The target was a RelE/ParE family toxin of a type II toxin-antitoxin system from Actinomycetes.

Target sequence: MELEPEVRDWLEQLPTERFATAAFYIDLLAEQGPLLSEPYTRQLDRKLRELRFHLDRQAVRVTYWIASGRRIVLLTVFVKTRRREDHAIERARRALAR

Starting nanobody, numbered sequentially along the chain: QVQLVESGGGLVQAGDSLTLSCAASGRTDIVRVMGWFRQHPGKEREFVASIPSVGDITYYADSVKGRFTISRDDVKNMVYLQMNSLKPEDTAVYYCAAALLFRSPERPEGYDYWGQGTQVTVSS

Backbone model:
């Protein structure tokens, strides 16, 4: 599993309890890979997926893809609103194209 | 943010023992894995040992199994590398590393924070 700087920086700033919750879902993704399905994940397009969970009342989304060799790359993170979702998906598409 | 500071390196003779220490400070609550790597002159960093913050499963490179032991003290936020039966081939700069997540523990890319390194020199 690899972290883009946006995701690493977001994780680093989380308070202890929120970090533990986020780490739990990320570990679940790392363990199950492509087998982790709805409601925990959603396919956004051919390569792009999103991990879904809550931190307290905030709906958090982490975009990711699964590279060759079952290597998971976490790309972007946002709290779900219509505006933030569109921006985060576009950032993830740019990161994926690199 | 996590800071790591290694200590305990030095010059020893083959067959000697040495204990390396790594002090962690800052956001130690977000550290899920601690490890030791080493870098021989002119070579890339290689894995030595790792220990998770929770659980008892430790990992060792084949070249150090049976001679080196990784341990931790959660009260002091310390990780140790006990090195016994040292060989000239163990001469390297030893680095402490820490990771936010459980990732490939044998690969440097799996670690987010690194210490400055401590030199271990084993003479014959």
């Amino acid at each position: 599993m690899e972290l883009e700087p946006e995701v690493r920086d977001w994780l680093e700033q989380l308070p202890t309890e929120r970090f533990a919750t986020a780490a739990f879902y990320i570990d679940l993704l790392a363990e199950q890979g492509p087998l982790l399905s709805e409601p925990y994940t959603r396919q956004l397009d051919r390569k792009l997926r999103e991990l879904r969970f809550h931190l307290d009342r905030q709906a958090v989304r982490v975009t990711y893809w699964i590279a060759s060799g079952r290597r998971i790359v976490l790309l972007t993170v946002f709290v779900k609103t219509r505006r933030r979702e569109d921006h985060a998906i576009e950032r993830a598409r740019r990161a994926l194209a690199r | 943010q996590v800071q790591l500071v290694e200590s305990g390196g030095g010059l020893v003779q083959a067959g000697d023992s040495l204990t390396l220490s790594c002090a962690a400070s800052g956001r130690t609550d977000i550290v899920r894995v601690m490890g030791w790597f080493r870098q021989h002159p002119g070579k890339e960093r290689e894995f030595v040992a790792s220990i998770p913050s929770v659980g008892d499963i430790t990992y060792y490179a084949d070249s150090v199994k049976g001679r080196f032991t990784i341990s931790r003290d959660d009260v002091k936020n310390m990780v140790y590398l006990q090195m016994n039966s040292l060989k000239p081939e163990d001469t390297a700069v030893y680095y402490c590393a820490a990771a936010l997540l459980f990732r490939s523990p044998e690969r440097p890319e799996g670690y987010d924070y690194w210490g400055q390194g401590t030199q271990v020199t084993v003479s014959s």

All structures here were computed, and every gain or loss in binding is a prediction drawn from them rather than a measurement.

## Design 1: two CDR3 positions

We begin with D112→T/Y113→H, which gave a predicted loss against the starting nanobody, our first working design. The binder's H113 kept the tyrosine's hydrogen bond to target E12, and T112 packed against target L3 and R8, where the aspartate had only grazed R8. Over in CDR1, however, D29 and R32 stopped packing on target T16 and F19, which may have outweighed the new contacts.

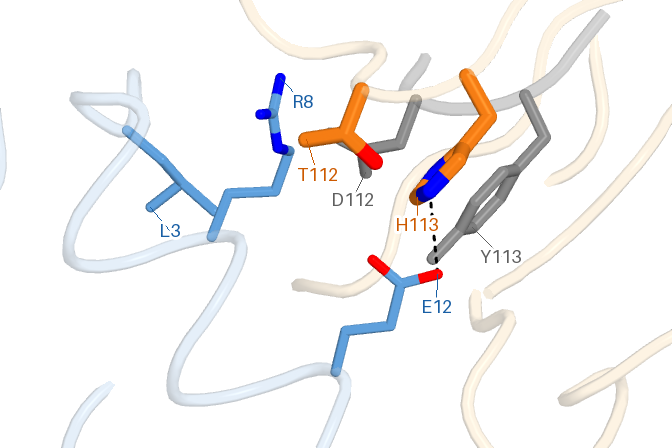
D112→T/Y113→H beside target L3, R8 and E12, with old side chains in gray, new ones in orange and target residues in blue. Each close-up shows one of several predicted models, with close polar atoms joined by dashes; only those that persist from model to model count as bonds in the text.

## Design 2: CDR1 and CDR3 together

I30→M/R103→Y/D112→L/Y113→H brought a large predicted loss. The binder's M30 still lay against target E12 and F19, H113 still bonded to E12, and L112 met target R8. Y103, though, left target M1 and L3 for A30. CDR1 also loosened, as R27 lost its hydrogen bond to the target's E12 backbone and R32 came off F19. No single change could be blamed.

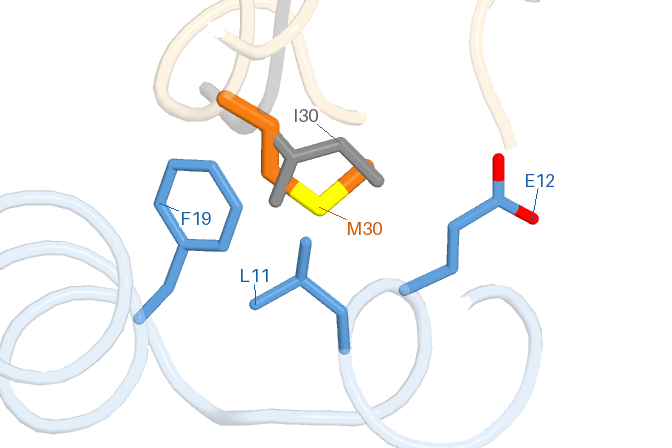
I30→M, with target L11, E12 and F19.

## Design 3: glutamine and serine

With D29→Q/R103→S, the prediction was a loss. The binder's D29 had packed and hydrogen-bonded against target T16, whereas the longer glutamine found no stable partner. S103 kept target M1 but lost L3. Binder R107 gained a salt bridge to target E2, yet also came near the like charge of target R71.

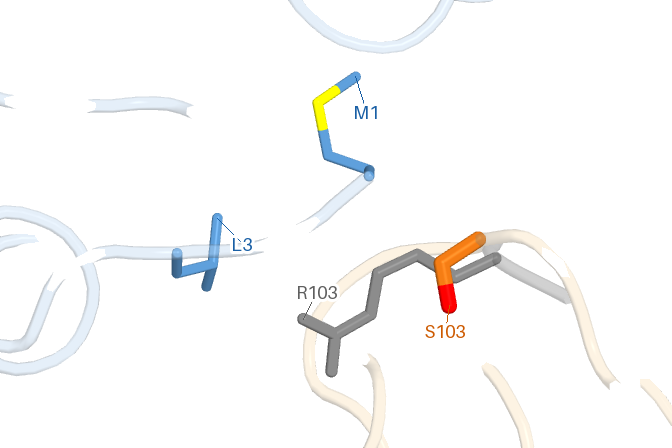
R103→S near target M1 and L3.

## Design 4: asparagine and isoleucine

I30→N/R103→I produced a large predicted loss, and the nanobody could not be placed reliably on the target. Binder I30 had packed against target E12 and F19, and R103 against M1 and L3. A polar asparagine may cover an aromatic ring less well than isoleucine, though either change could have contributed.

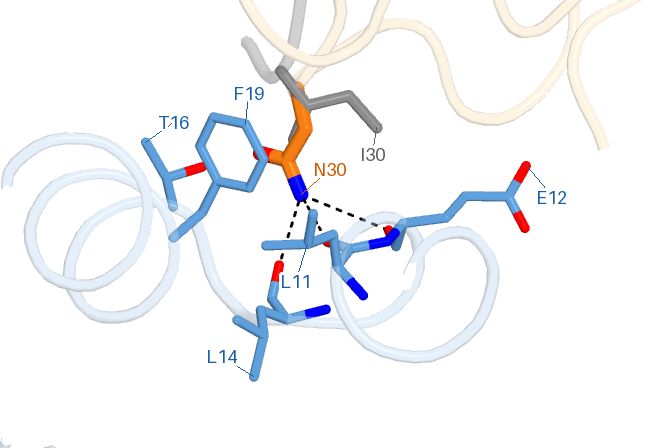
I30→N among target L11, E12, L14, T16 and F19.

## Design 5: within CDR1

A large predicted loss followed I30→Y/R32→S, again without a dependable pose. Both original binder residues had rested on target F19, and R32 had formed a salt bridge with target D27. Serine has neither that reach nor that charge, and tyrosine may have been an awkward fit.

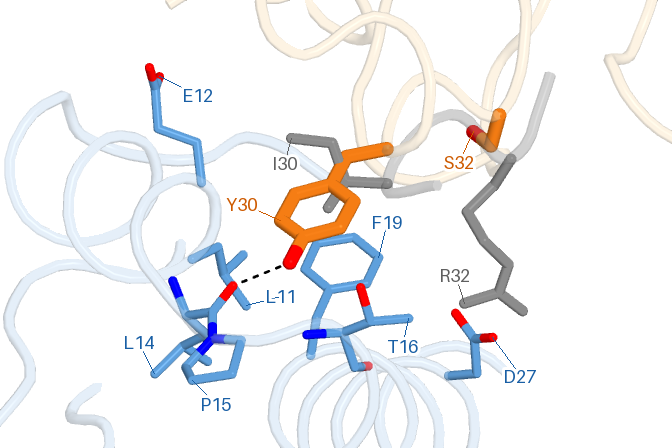
I30→Y/R32→S, with target residues including E12, F19 and D27.

## Design 6: lysine and tryptophan

I30→K/Y113→W came out as a predicted loss. The binder's K30 stayed on target F19 and hydrogen-bonded to the backbone of L11, E12 and L14. But binder R27 lost its own bond to the E12 backbone, perhaps through competition with the lysine. W113, lacking tyrosine's hydroxyl, merely packed on target E12.

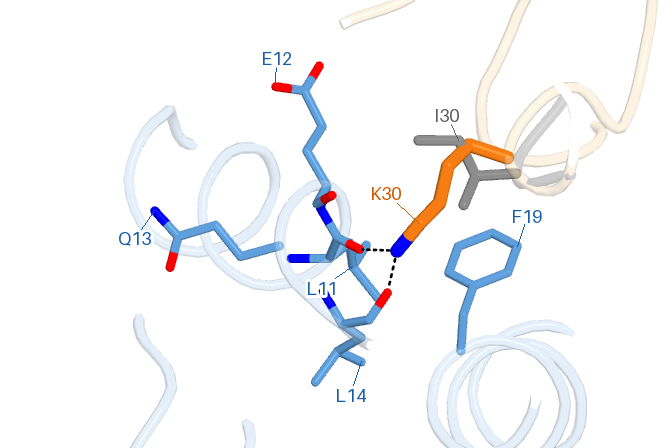
I30→K next to target L11, E12, L14 and F19.

## Design 7: neighbors in CDR3

F102→L/R103→S left predicted binding essentially unchanged. The binder's L102 packed against target D27, which the phenylalanine had only brushed, and S103 again kept only M1. Binder E109 and D112 picked up packing on target E2 and R8. Since serine was tolerated here, the loss in design 3 more likely came from D29→Q, although the added contacts may have masked a cost.

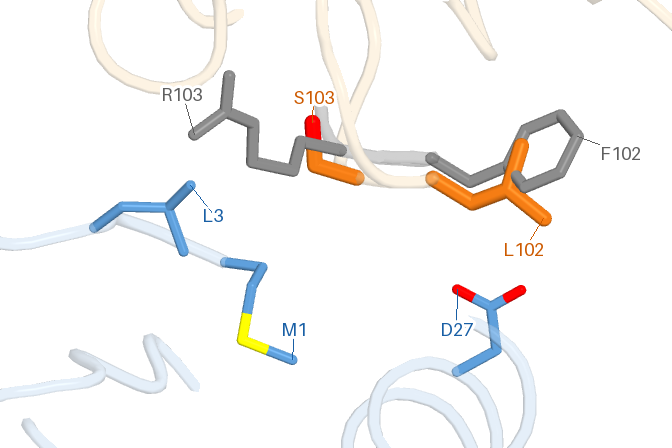
F102→L/R103→S alongside target M1, L3 and D27.

## Design 8: positions 100 and 103

For L100→N/R103→V, the predicted loss was large, and no trustworthy complex emerged. Binder L100 had packed on target E12. Asparagine offers less nonpolar surface for such packing, but its effect could not be separated from that of valine replacing the arginine by target M1 and L3.

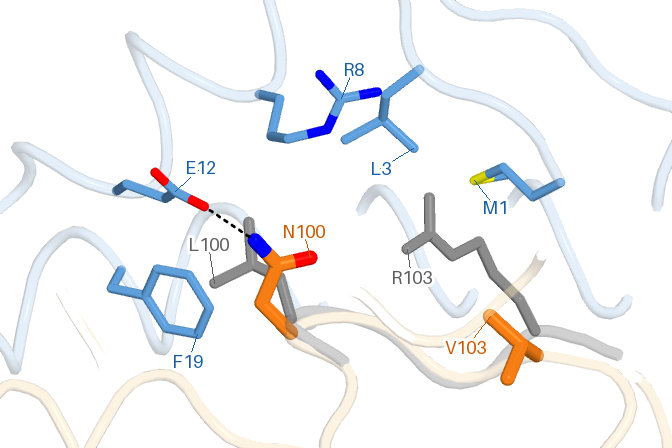
L100→N/R103→V, with target M1, L3, R8, E12 and F19.

## Design 9: positions 101 and 103

L101→K/R103→G also led to a large predicted loss and an uncertain pose. Binder L101 had sat against target L3, A23 and I26, a hydrophobic patch where burying a charge would probably be costly. Glycine, meanwhile, removed a side chain and may have made the loop floppier.

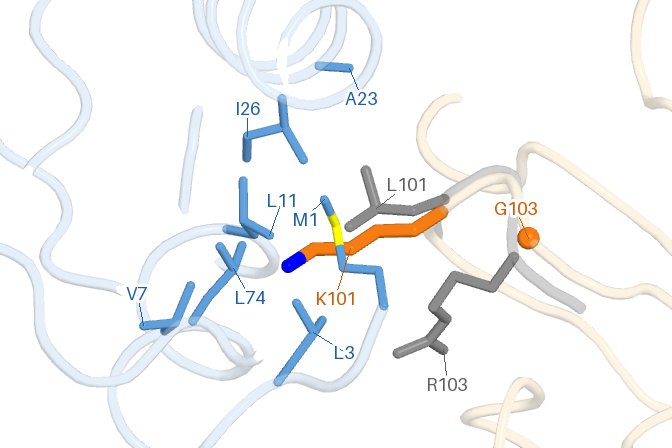
L101→K/R103→G laid onto the earlier design's pose, with target residues including L3, A23 and I26.

## Design 10: charges in CDR1

D29→K/R32→Y resulted in a large predicted loss, with no reliable placement. The pair removed the binder's aspartate that bonded to target T16 and its arginine that paired with target D27. Giving up both polar links at once was a plausible cause.

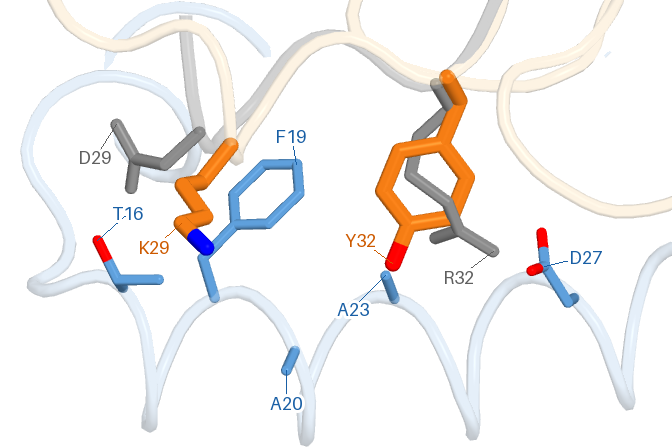
D29→K/R32→Y near target T16, F19, A23 and D27.

## Design 11: positions 27 and 102

The outcome of R27→A/F102→R was a large predicted loss, the pose once more unresolved. Binder R27 had hydrogen-bonded to the backbone of target E12 and L14, near a helix end where exposed carbonyls suit a positive side chain. Alanine cannot stand in for that. F102 had made little contact, but arginine there may have had its own cost.

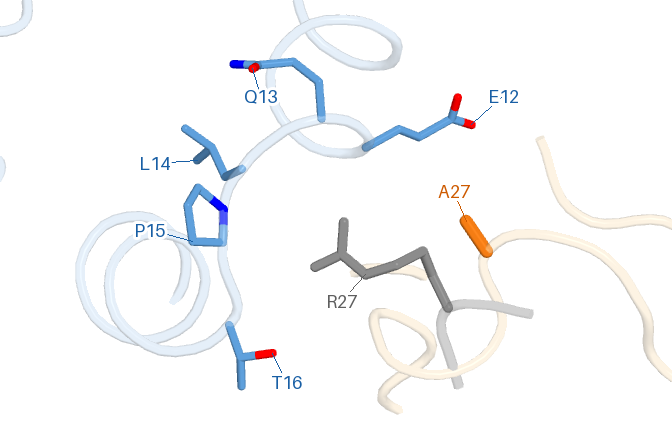
R27→A beside the target stretch from E12 to T16.

## Design 12: CDR2 and CDR3

D56→G/L101→F/P105→T/D112→Q delivered a predicted gain and replaced the start as the working design. The binder's F101 kept target L3, A23 and I26 and extended to M1 and L11, suggesting that this hydrophobic patch had room for a ring. Q112 packed on target L3 and bonded to the M1 backbone, while its own backbone bonded to R8.

The backbones of binder F102 and R103 now hydrogen-bonded to target D27, which lost its salt bridge to binder R32. Positions 56 and 105 made no lasting contact before or after. All four changes were carried forward, with the credit undivided.

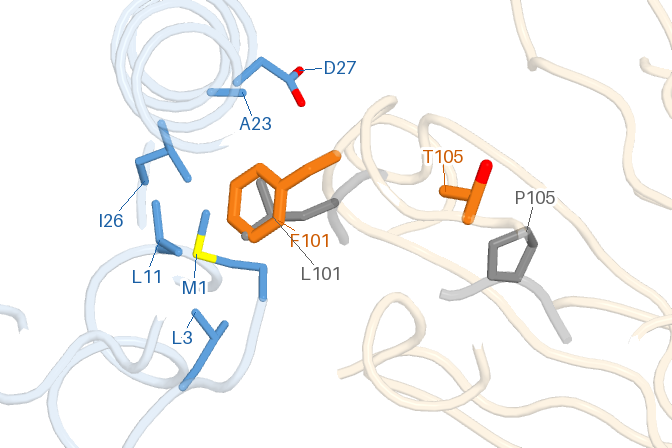
L101→F/P105→T, with target M1, L3, L11, A23, I26 and D27.

## Design 13: paired asparagines

On this new background, D29→N/I30→N gave a predicted loss. The binder's N29 hardly reached target T16, to which aspartate had hydrogen-bonded, and N30 kept F19 but lost E12. Binder R27 also let go of the target's L14 backbone. The CDR1 contacts appeared to depend on one another.

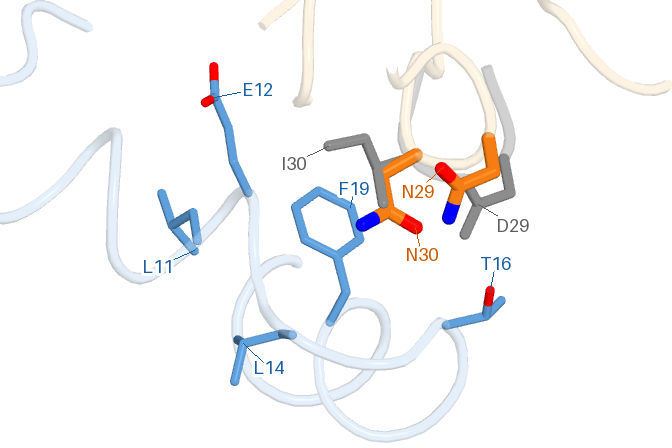
D29→N/I30→N by target E12, L14, T16 and F19.

## Design 14: the CDR3 aromatics

F102→Y/Y113→K made no real predicted difference and was not kept. The binder's Y102 retained the backbone bond to target D27 but lost the packing. K113 replaced tyrosine's hydrogen bond and packing at target E12 with a salt bridge, while approaching the positive target R8. Attraction and repulsion may have roughly canceled.

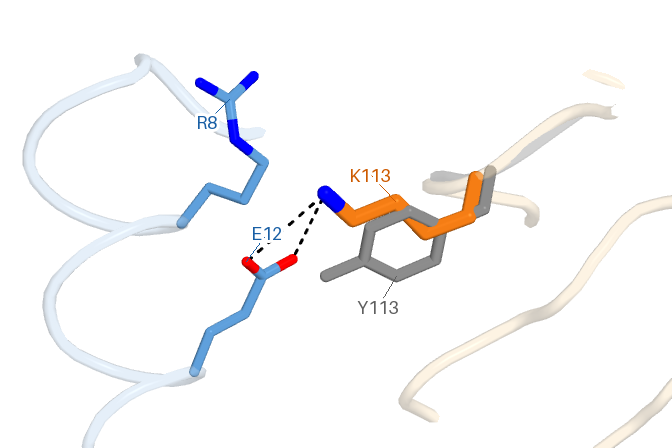
Y113→K with target R8 and E12.

## Design 15: positions 31 and 100

A predicted gain came from V31→I/L100→F, and both changes entered the working design. Binder L100 had by then been packing only on target F19, whereas phenylalanine spanned L3, R8, L11, E12 and F19. Binder D29 regained its packing on target T16, though Q112 lost its bond to M1. The ring's wider coverage was the likeliest explanation, but an indirect effect of I31, which had no steady target contact, could not be excluded.

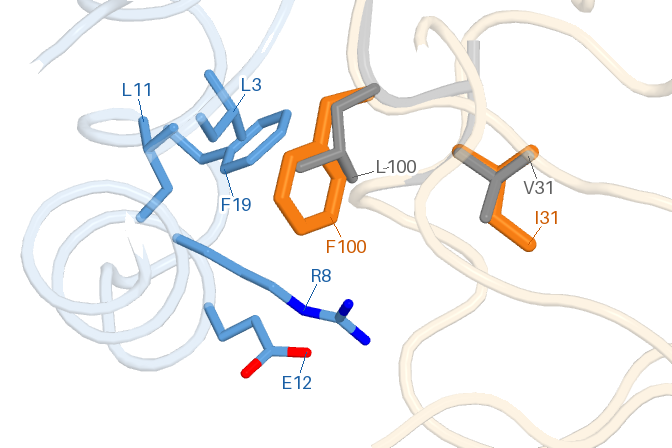
V31→I/L100→F, with target L3, R8, L11, E12 and F19.

## Design 16: positions 99 and 103

A99→K/R103→H yielded a predicted gain and became the working design. In the preceding model, binder R103 had packed on target D27, A30 and E31 and formed a salt bridge with E31. Histidine kept only the A30 packing and the backbone bond to D27. Position 99 made no stable contact as either residue, so the contacts did not explain the gain.

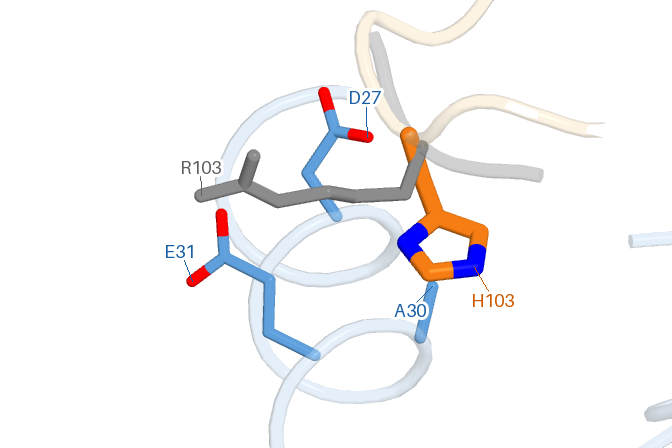
R103→H near target D27, A30 and E31.

## What the target wanted

Design 16 was the best overall, with a confidently modeled interface and a large predicted gain over the start. It carried V31→I/D56→G/A99→K/L100→F/L101→F/R103→H/P105→T/D112→Q.

Final sequence: QVQLVESGGGLVQAGDSLTLSCAASGRTDIIRVMGWFRQHPGKEREFVASIPSVGGITYYADSVKGRFTISRDDVKNMVYLQMNSLKPEDTAVYYCAAKFFFHSTERPEGYQYWGQGTQVTVSS

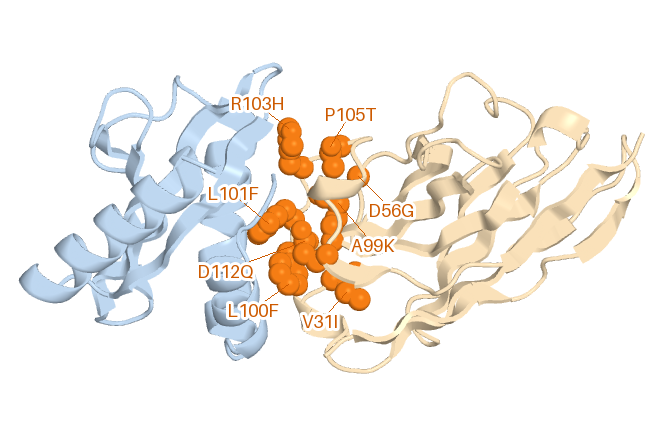
The whole final complex, with the target in pale blue, the binder in pale orange and side chains that differ from the start as orange spheres.

The predictions favored large hydrophobic side chains at binder positions 100 and 101, where phenylalanines covered the target surface around L3, L11, F19, A23 and I26. Beside them, the backbone at 102 and 103 bonded to target D27, and side-chain choice appeared freer. Binder Q112 met target L3 and R8, and Y113 supplied a hydrogen bond to E12.

In CDR1, they favored keeping R27 for the target's E12 and L14 backbone, D29 for T16, and I30 and R32 against F19. Every design that altered one of those four binder residues showed a predicted loss, as did those with asparagine at 100 or lysine at 101. Such changes always came with others, so their individual costs remained uncertain, but they were the ones the predictions suggested avoiding.